# A nanobody against a bacterial carbohydrate-binding protein

A tryptophan, with its broad aromatic side chain, is the most distinctive residue of the mostly loop-built site we are studying. The target is a carbohydrate-binding protein from Gammaproteobacteria, possibly just one domain of it, and the binder is a 125-residue nanobody. All structures and binding outcomes here are computed, and none is measured.

Target sequence: MKHANHKSSSNNNNNNNNNNLQSTTNPGVSAWQVNTAYTAGQLVTYNGKTYKCLQPHTSLAGWEPSNVPALWQLQ

Starting nanobody: QVQLVESGGGLVQTGGSLRLSCAASGRTSSIKATGWFRQAPGKEREFVSSIVWIGDITFYANSVKGRFTISRDNAKNTVYLQMNSLKAEDTAVYYCAADTSNNGILTSESDVDYWGQGTQVTVSS

Numbering runs sequentially along each chain rather than following an antibody scheme. In the starting model, the binder's V52 and I57 in CDR2 and N103 and I105 in CDR3 surround that tryptophan, the target's W63. The binder's F59 lies against the target's A70 and L71, and the backbone of the binder's T58 hydrogen-bonds to the target's Q55.

Every substitution is in the binder, and each design is built on, and compared with, the best design so far.

## 1. F59V/I105L

What is F59V/I105L likely to do to binding?

Prediction: Likely diminish it.

The binder's F59 covers the target's A70 and L71, while I105 sits against the target's W63 and V68. Valine removes an aromatic ring and leucine moves a branch point, so either could spoil the fit. The variant has no reliable pose to tell us which, and we keep the starting design.

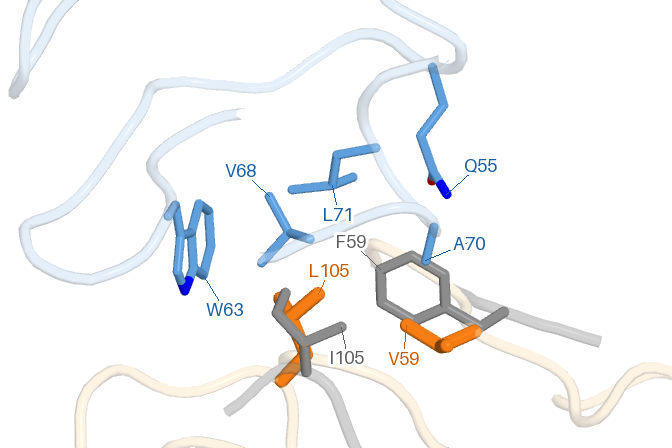
F59V/I105L near the target's W63, V68, A70 and L71, with old side chains in gray, new ones in orange and target residues in blue. Only one of the repeated predictions is pictured each time, with dashes for its possible hydrogen bonds; only those that persist from model to model count as bonds in the text.

## 2. T58S/F59K

Is T58S/F59K expected to weaken or strengthen binding?

Prediction: It weakens it greatly.

The binder's T58 bonds to the target's Q55 through its backbone, which serine could also do. Lysine, however, brings a charge to where F59 meets the target's nonpolar A70 and L71. That makes F59K the likelier culprit, though the substitutions come together and the complex cannot be modelled with confidence.

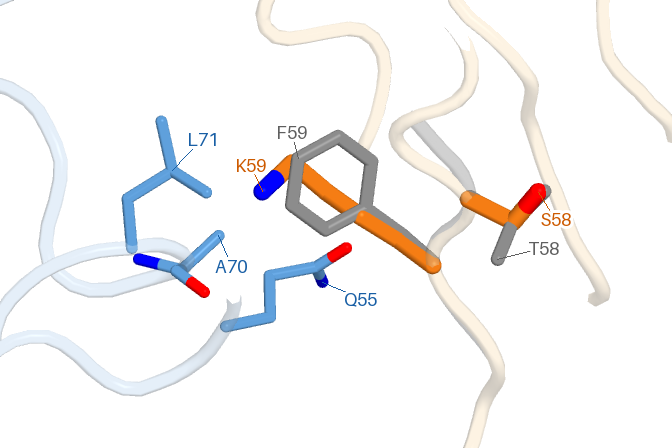
T58S/F59K laid onto the earlier design's pose, beside the target's Q55, A70 and L71.

## 3. G55D

If we swap in G55D, does the modelled binder hold onto the target any differently?

Prediction: Yes, it holds on better.

The binder's G55, in CDR2, makes no consistent contact, and aspartate only grazes the target's T58 and W63. Such light contact hardly explains the gain. Perhaps replacing a flexible glycine steadies the loop. G55D is carried forward.

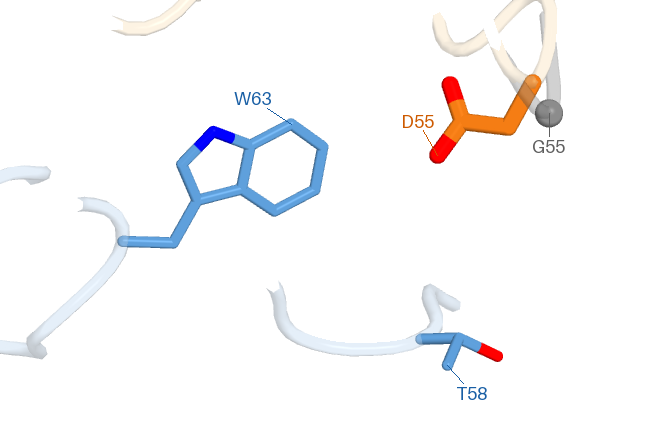
G55D beside the target's T58 and W63.

## 4. V52D/I54L

After V52D/I54L, should we expect the binder to attach better than before?

Prediction: No, it attaches far less well.

The binder's V52 rests on the target's W63, whereas I54 only brushes the target's L60. No dependable pose emerges for the pair. Burying aspartate against an aromatic ring means stripping water from a charge, so V52D plausibly costs more than the conservative I54L.

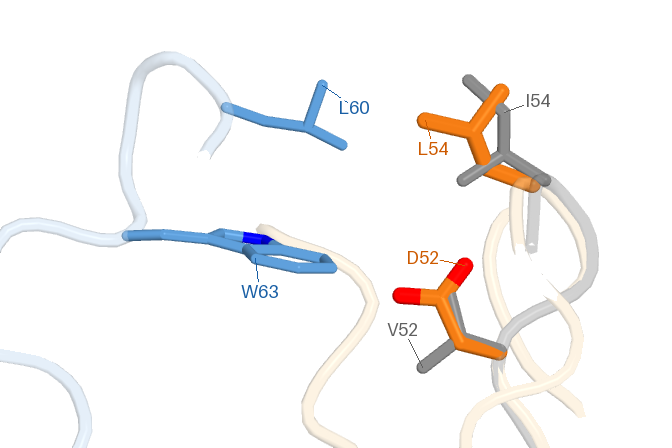
V52D/I54L laid onto the earlier design's pose, near the target's L60 and W63.

## 5. T58L/F59L

Does T58L/F59L make the binder stickier in the model?

Prediction: No, less sticky.

The binder's L58 keeps the backbone hydrogen bond to the target's Q55. L59 still reaches the target's A70 but loses L71, which the binder's I105 now touches. Leucine seems to cover this patch less fully than phenylalanine, although losing threonine may also matter. Neither substitution is kept.

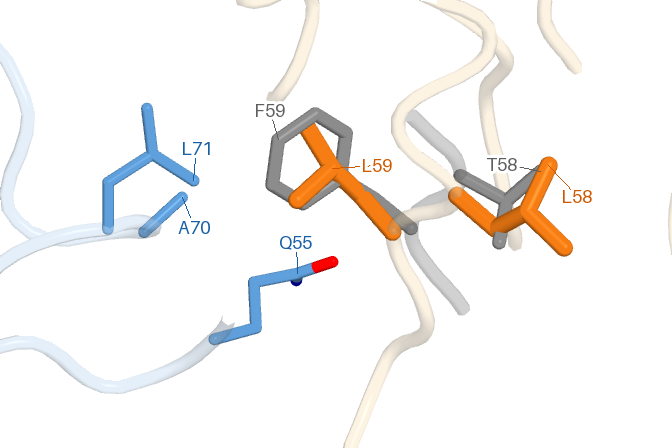
T58L/F59L beside the target's Q55, A70 and L71.

## 6. D55G/G104P

What effect is D55G/G104P likely to have on binding?

Prediction: Likely a large loss.

D55G undoes the earlier gain, removing the light contact with the target's T58 and W63. The binder's G104 has no steady contact itself, but it links N103 and I105, which both touch the target's W63. Proline restricts the backbone and could distort this stretch of CDR3. With the pose uncertain, that remains an inference.

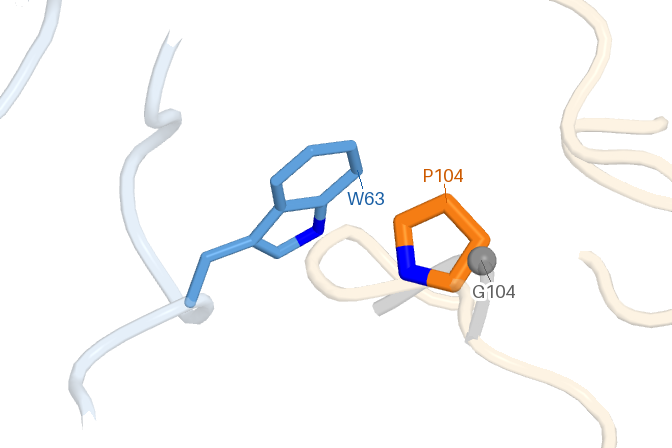
G104P laid onto the earlier design's pose, near the target's W63.

## 7. F59W/T107S

Does F59W/T107S strengthen or weaken predicted binding?

Prediction: It weakens it sharply.

Tryptophan keeps position 59 aromatic but adds bulk over the target's A70 and L71. Serine removes a methyl group from the binder's T107, a CDR3 residue that skims the target's A70. The larger ring may not fit, but the variant finds no convincing placement and we cannot separate the two effects.

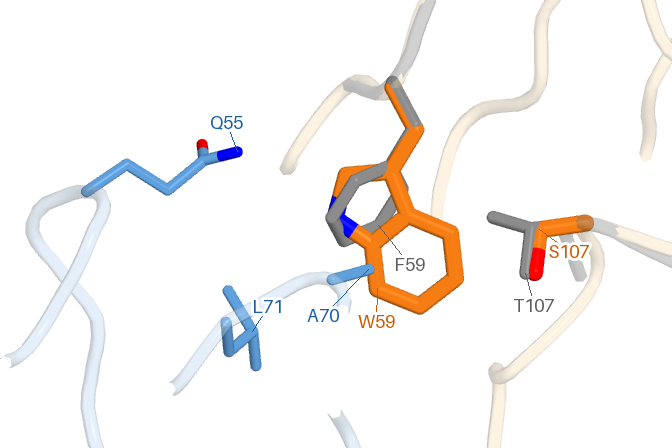
F59W/T107S laid onto the earlier design's pose, beside the target's Q55, A70 and L71.

## 8. I54T/N103G

With I54T/N103G swapped in, is the binder expected to hold on any differently?

Prediction: Yes, it loses much of its hold.

The binder's N103 leans on the target's W63, bonds to it through its own backbone, and also hydrogen-bonds to the backbone of the target's G62. Glycine removes the side chain and may loosen the loop. Threonine, meanwhile, makes position 54 more polar near the target's L60. Either could contribute, and the resulting pose is too uncertain to read.

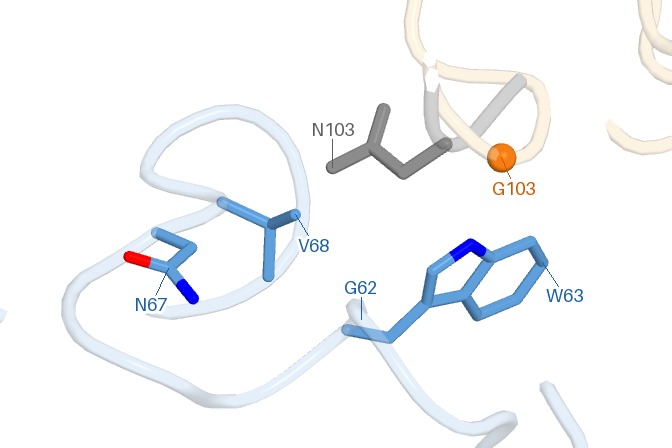
N103G laid onto the earlier design's pose, near the target's G62, W63, N67 and V68.

## 9. I105D

Would you expect the binder to attach better after I105D?

Prediction: No, it attaches much less well.

This time one substitution stands alone. The binder's I105 nestles against the target's W63 and V68, and with aspartate there is no longer a trustworthy pose. A short, charged side chain probably both underfills this hydrophobic spot and pays heavily for leaving water.

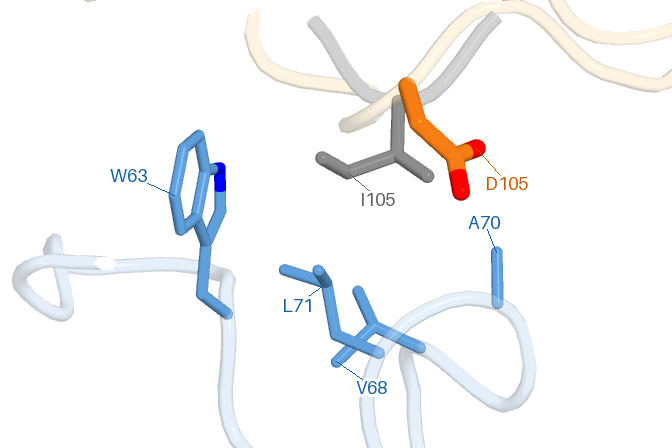
I105D laid onto the earlier design's pose, near the target's W63, V68, A70 and L71.

## 10. I57L/G104P

Is I57L/G104P predicted to make the binder stickier?

Prediction: No, far less sticky.

In the best design so far, the binder's I57 contacts the target's Q55, H57 and W63. Leucine changes its shape while staying hydrophobic. As in design 6, proline at 104 comes with an unsettled pose, which casts suspicion on the proline and leaves us unable to judge I57L.

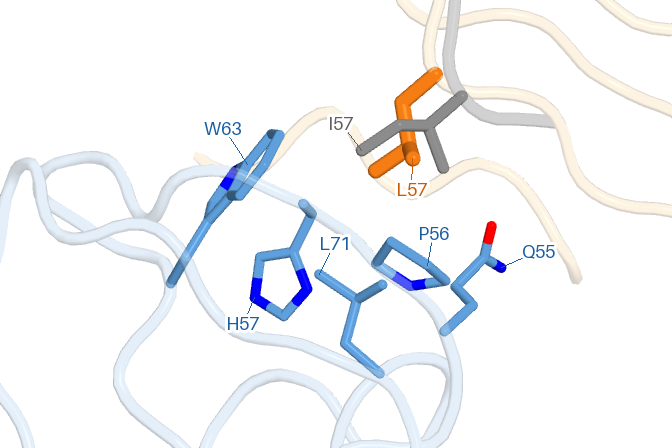
I57L beside the target's Q55, P56, H57, W63 and L71.

## 11. I54L/I57L

What will I54L/I57L probably do to binding?

Prediction: Likely enhance it.

The binder's L54 now presses against the target's L60, which isoleucine only brushed. L57 keeps the target's H57 and W63 and trades Q55 for L71, while the binder's F59 picks up Q55. Branching farther from the backbone may let these side chains reach the hydrophobic surface better. We carry both forward, without knowing each one's share.

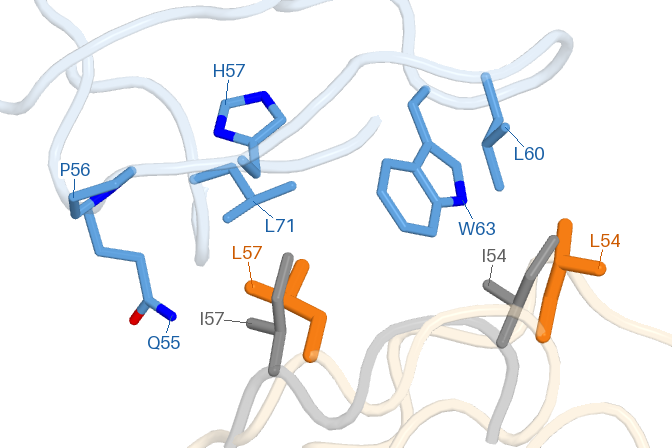
I54L/I57L among the target's Q55, P56, H57, L60, W63 and L71.

## 12. I105L

In the model, does I105L weaken or strengthen binding?

Prediction: It weakens it considerably.

The contacts do not readily explain this. The binder's L105 keeps the target's W63 and V68 and adds L71, while L57 gains the target's Q55 and T107 gains A70. However, the binder's N103 stops lying against W63. Isoleucine's branch near the backbone may help shape CDR3, so we keep it. More contacts need not mean a better design.

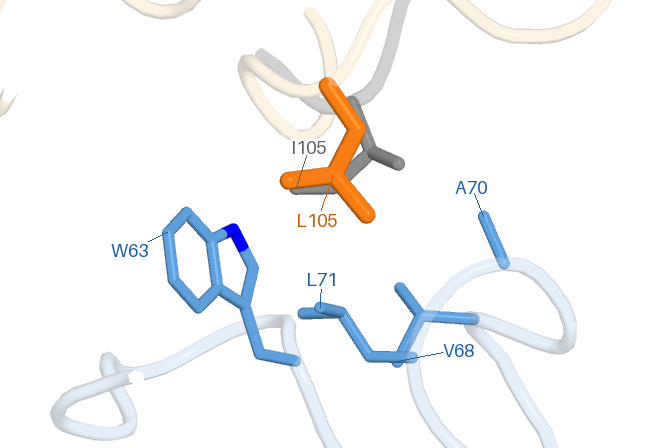
I105L beside the target's W63, V68, A70 and L71.

## 13. L57I

If we swap in L57I, does the predicted hold change?

Prediction: Yes, the binder loses a great deal of it.

Isoleucine keeps the target's H57 but loses W63 and L71, and the binder's F59 slips away from the target's Q55. This reversal isolates position 57: with L54 present, leucine is strongly favored. The two side chains are isomers, so the difference is probably one of shape. L57 stays.

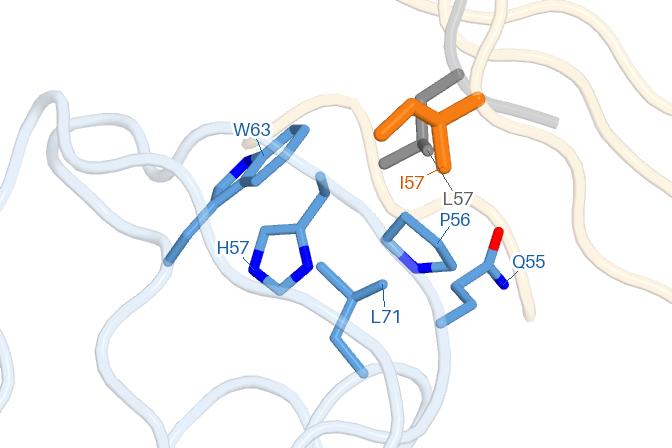
L57I beside the target's Q55, P56, H57, W63 and L71.

## 14. L54V/N103V

After L54V/N103V, does the modelled binder attach better than before?

Prediction: Yes, it attaches better.

The shorter V54 retains only a glancing contact with the target's L60. The binder's V103 keeps the backbone hydrogen bond to the target's W63 and fits against both G62 and W63. Nearby, the binder's I105 gains the target's L71, and T107 settles against A70. A compact hydrophobic residue may seat CDR3 more snugly, but the credit belongs to the pair, and both are carried forward.

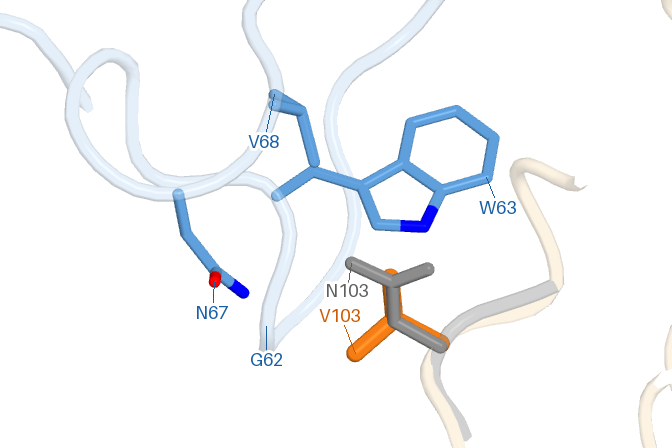
N103V near the target's G62, W63, N67 and V68.

## 15. D55G/V103N

Should D55G/V103N make the binder stickier, according to the model?

Prediction: No, less sticky.

The binder's N103 regains its hydrogen bond to the backbone of the target's G62, and L57 picks up the target's Q55. But the binder's T107 draws back from the target's A70, and G55 loses the faint contact with W63. The restored bond evidently does not offset the combined cost, so D55 and V103 remain.

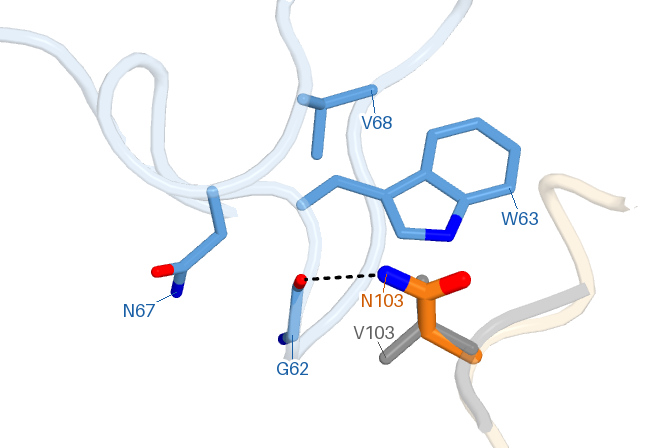
V103N near the target's G62, W63, N67 and V68.

## 16. D55E/I105M

How is D55E/I105M likely to affect binding?

Prediction: Likely diminish it substantially.

The longer E55 reaches the target's H57, T58 and W63 and hydrogen-bonds to that T58's backbone. M105 touches the target's W63, V68 and L71, just as isoleucine does. Yet the binder's V103 loses its close fit against the target's G62 and W63, and the target's Q55 passes from the binder's F59 to L57. Either longer side chain might be displacing its neighbors.

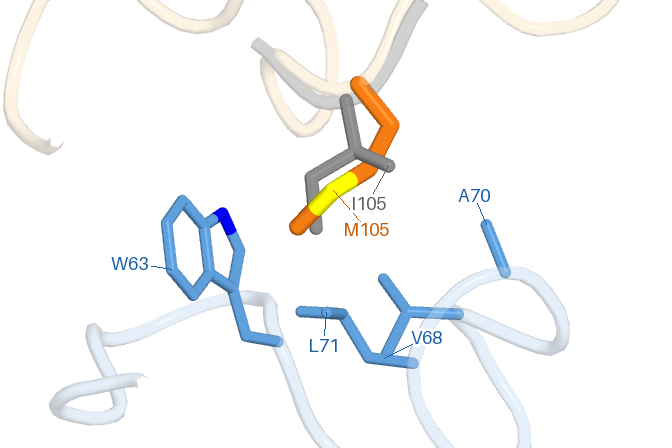
I105M beside the target's W63, V68, A70 and L71.

## 17. T58R/F59V

Do we expect T58R/F59V to weaken or strengthen binding?

Prediction: It weakens it severely.

The binder's R58 preserves the backbone hydrogen bond to the target's Q55. V59, though, loses the target's L71 and scarcely reaches Q55 and A70, and the binder's T107 also loses its close contact with A70. Valine looks too small to replace the ring, although arginine may add a cost of its own.

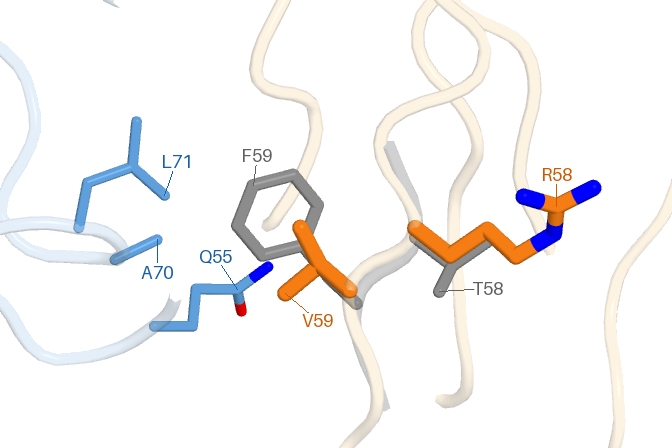
T58R/F59V beside the target's Q55, A70 and L71.

## 18. F59S

With F59S swapped in, does the modelled binder hold on any differently?

Prediction: Yes, its hold is far weaker.

The binder's F59 spans the target's Q55, A70 and L71. Small, polar serine cannot cover that surface, and the model no longer places the binder with confidence. This single substitution confirms what the paired ones suggest, that the predicted interface depends on position 59.

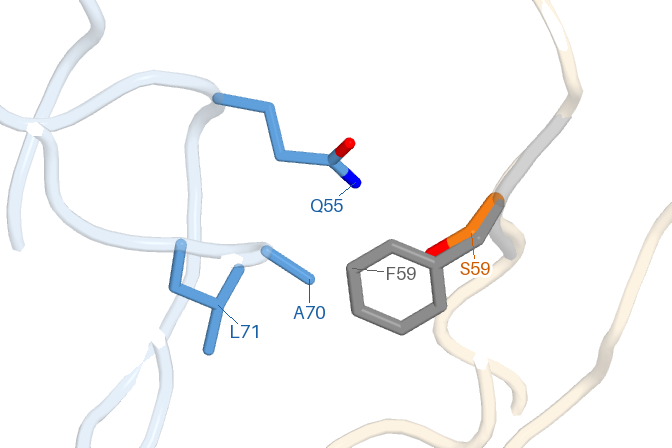
F59S laid onto the earlier design's pose, beside the target's Q55, A70 and L71.

## What this target wants

The best design overall is design 14, which carries I54V/G55D/I57L/N103V relative to the start. It is predicted to bind far better than the starting nanobody, and its interface is modelled with confidence.

Final sequence: QVQLVESGGGLVQTGGSLRLSCAASGRTSSIKATGWFRQAPGKEREFVSSIVWVDDLTFYANSVKGRFTISRDNAKNTVYLQMNSLKAEDTAVYYCAADTSNVGILTSESDVDYWGQGTQVTVSS

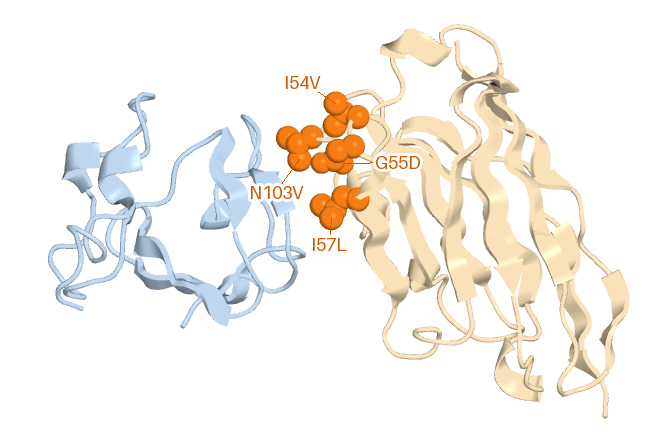
The whole final complex, with the target in pale blue, the binder in pale orange and the side chains that differ from the start as orange spheres.

The predictions favor a close hydrophobic fit around the target's W63, supplied by the binder's V52, L57, V103 and I105. Shape matters as much as oiliness: position 57 prefers leucine and position 105 isoleucine, and exchanging either for its isomer is very costly. Valine suits 103, though that evidence comes from paired substitutions.

Over the target's Q55, A70 and L71, the predictions favor phenylalanine at binder position 59. Every design with a smaller, larger or charged residue there does worse. The binder's T107 adds contact with A70, and backbone hydrogen bonds run from the binder's T58 and V103 to the target's Q55 and W63, respectively. At the edge, binder position 55 does better with aspartate than glycine, while 54 accommodates valine or leucine.

The predictions argue against aspartate at binder position 105 and serine at 59. From paired substitutions, they also caution against charge at 52 or 59, glycine at 103, proline at 104, and lengthening 55 and 105 together. Above all, they disfavor new contacts that come at the expense of the fit around the target's W63.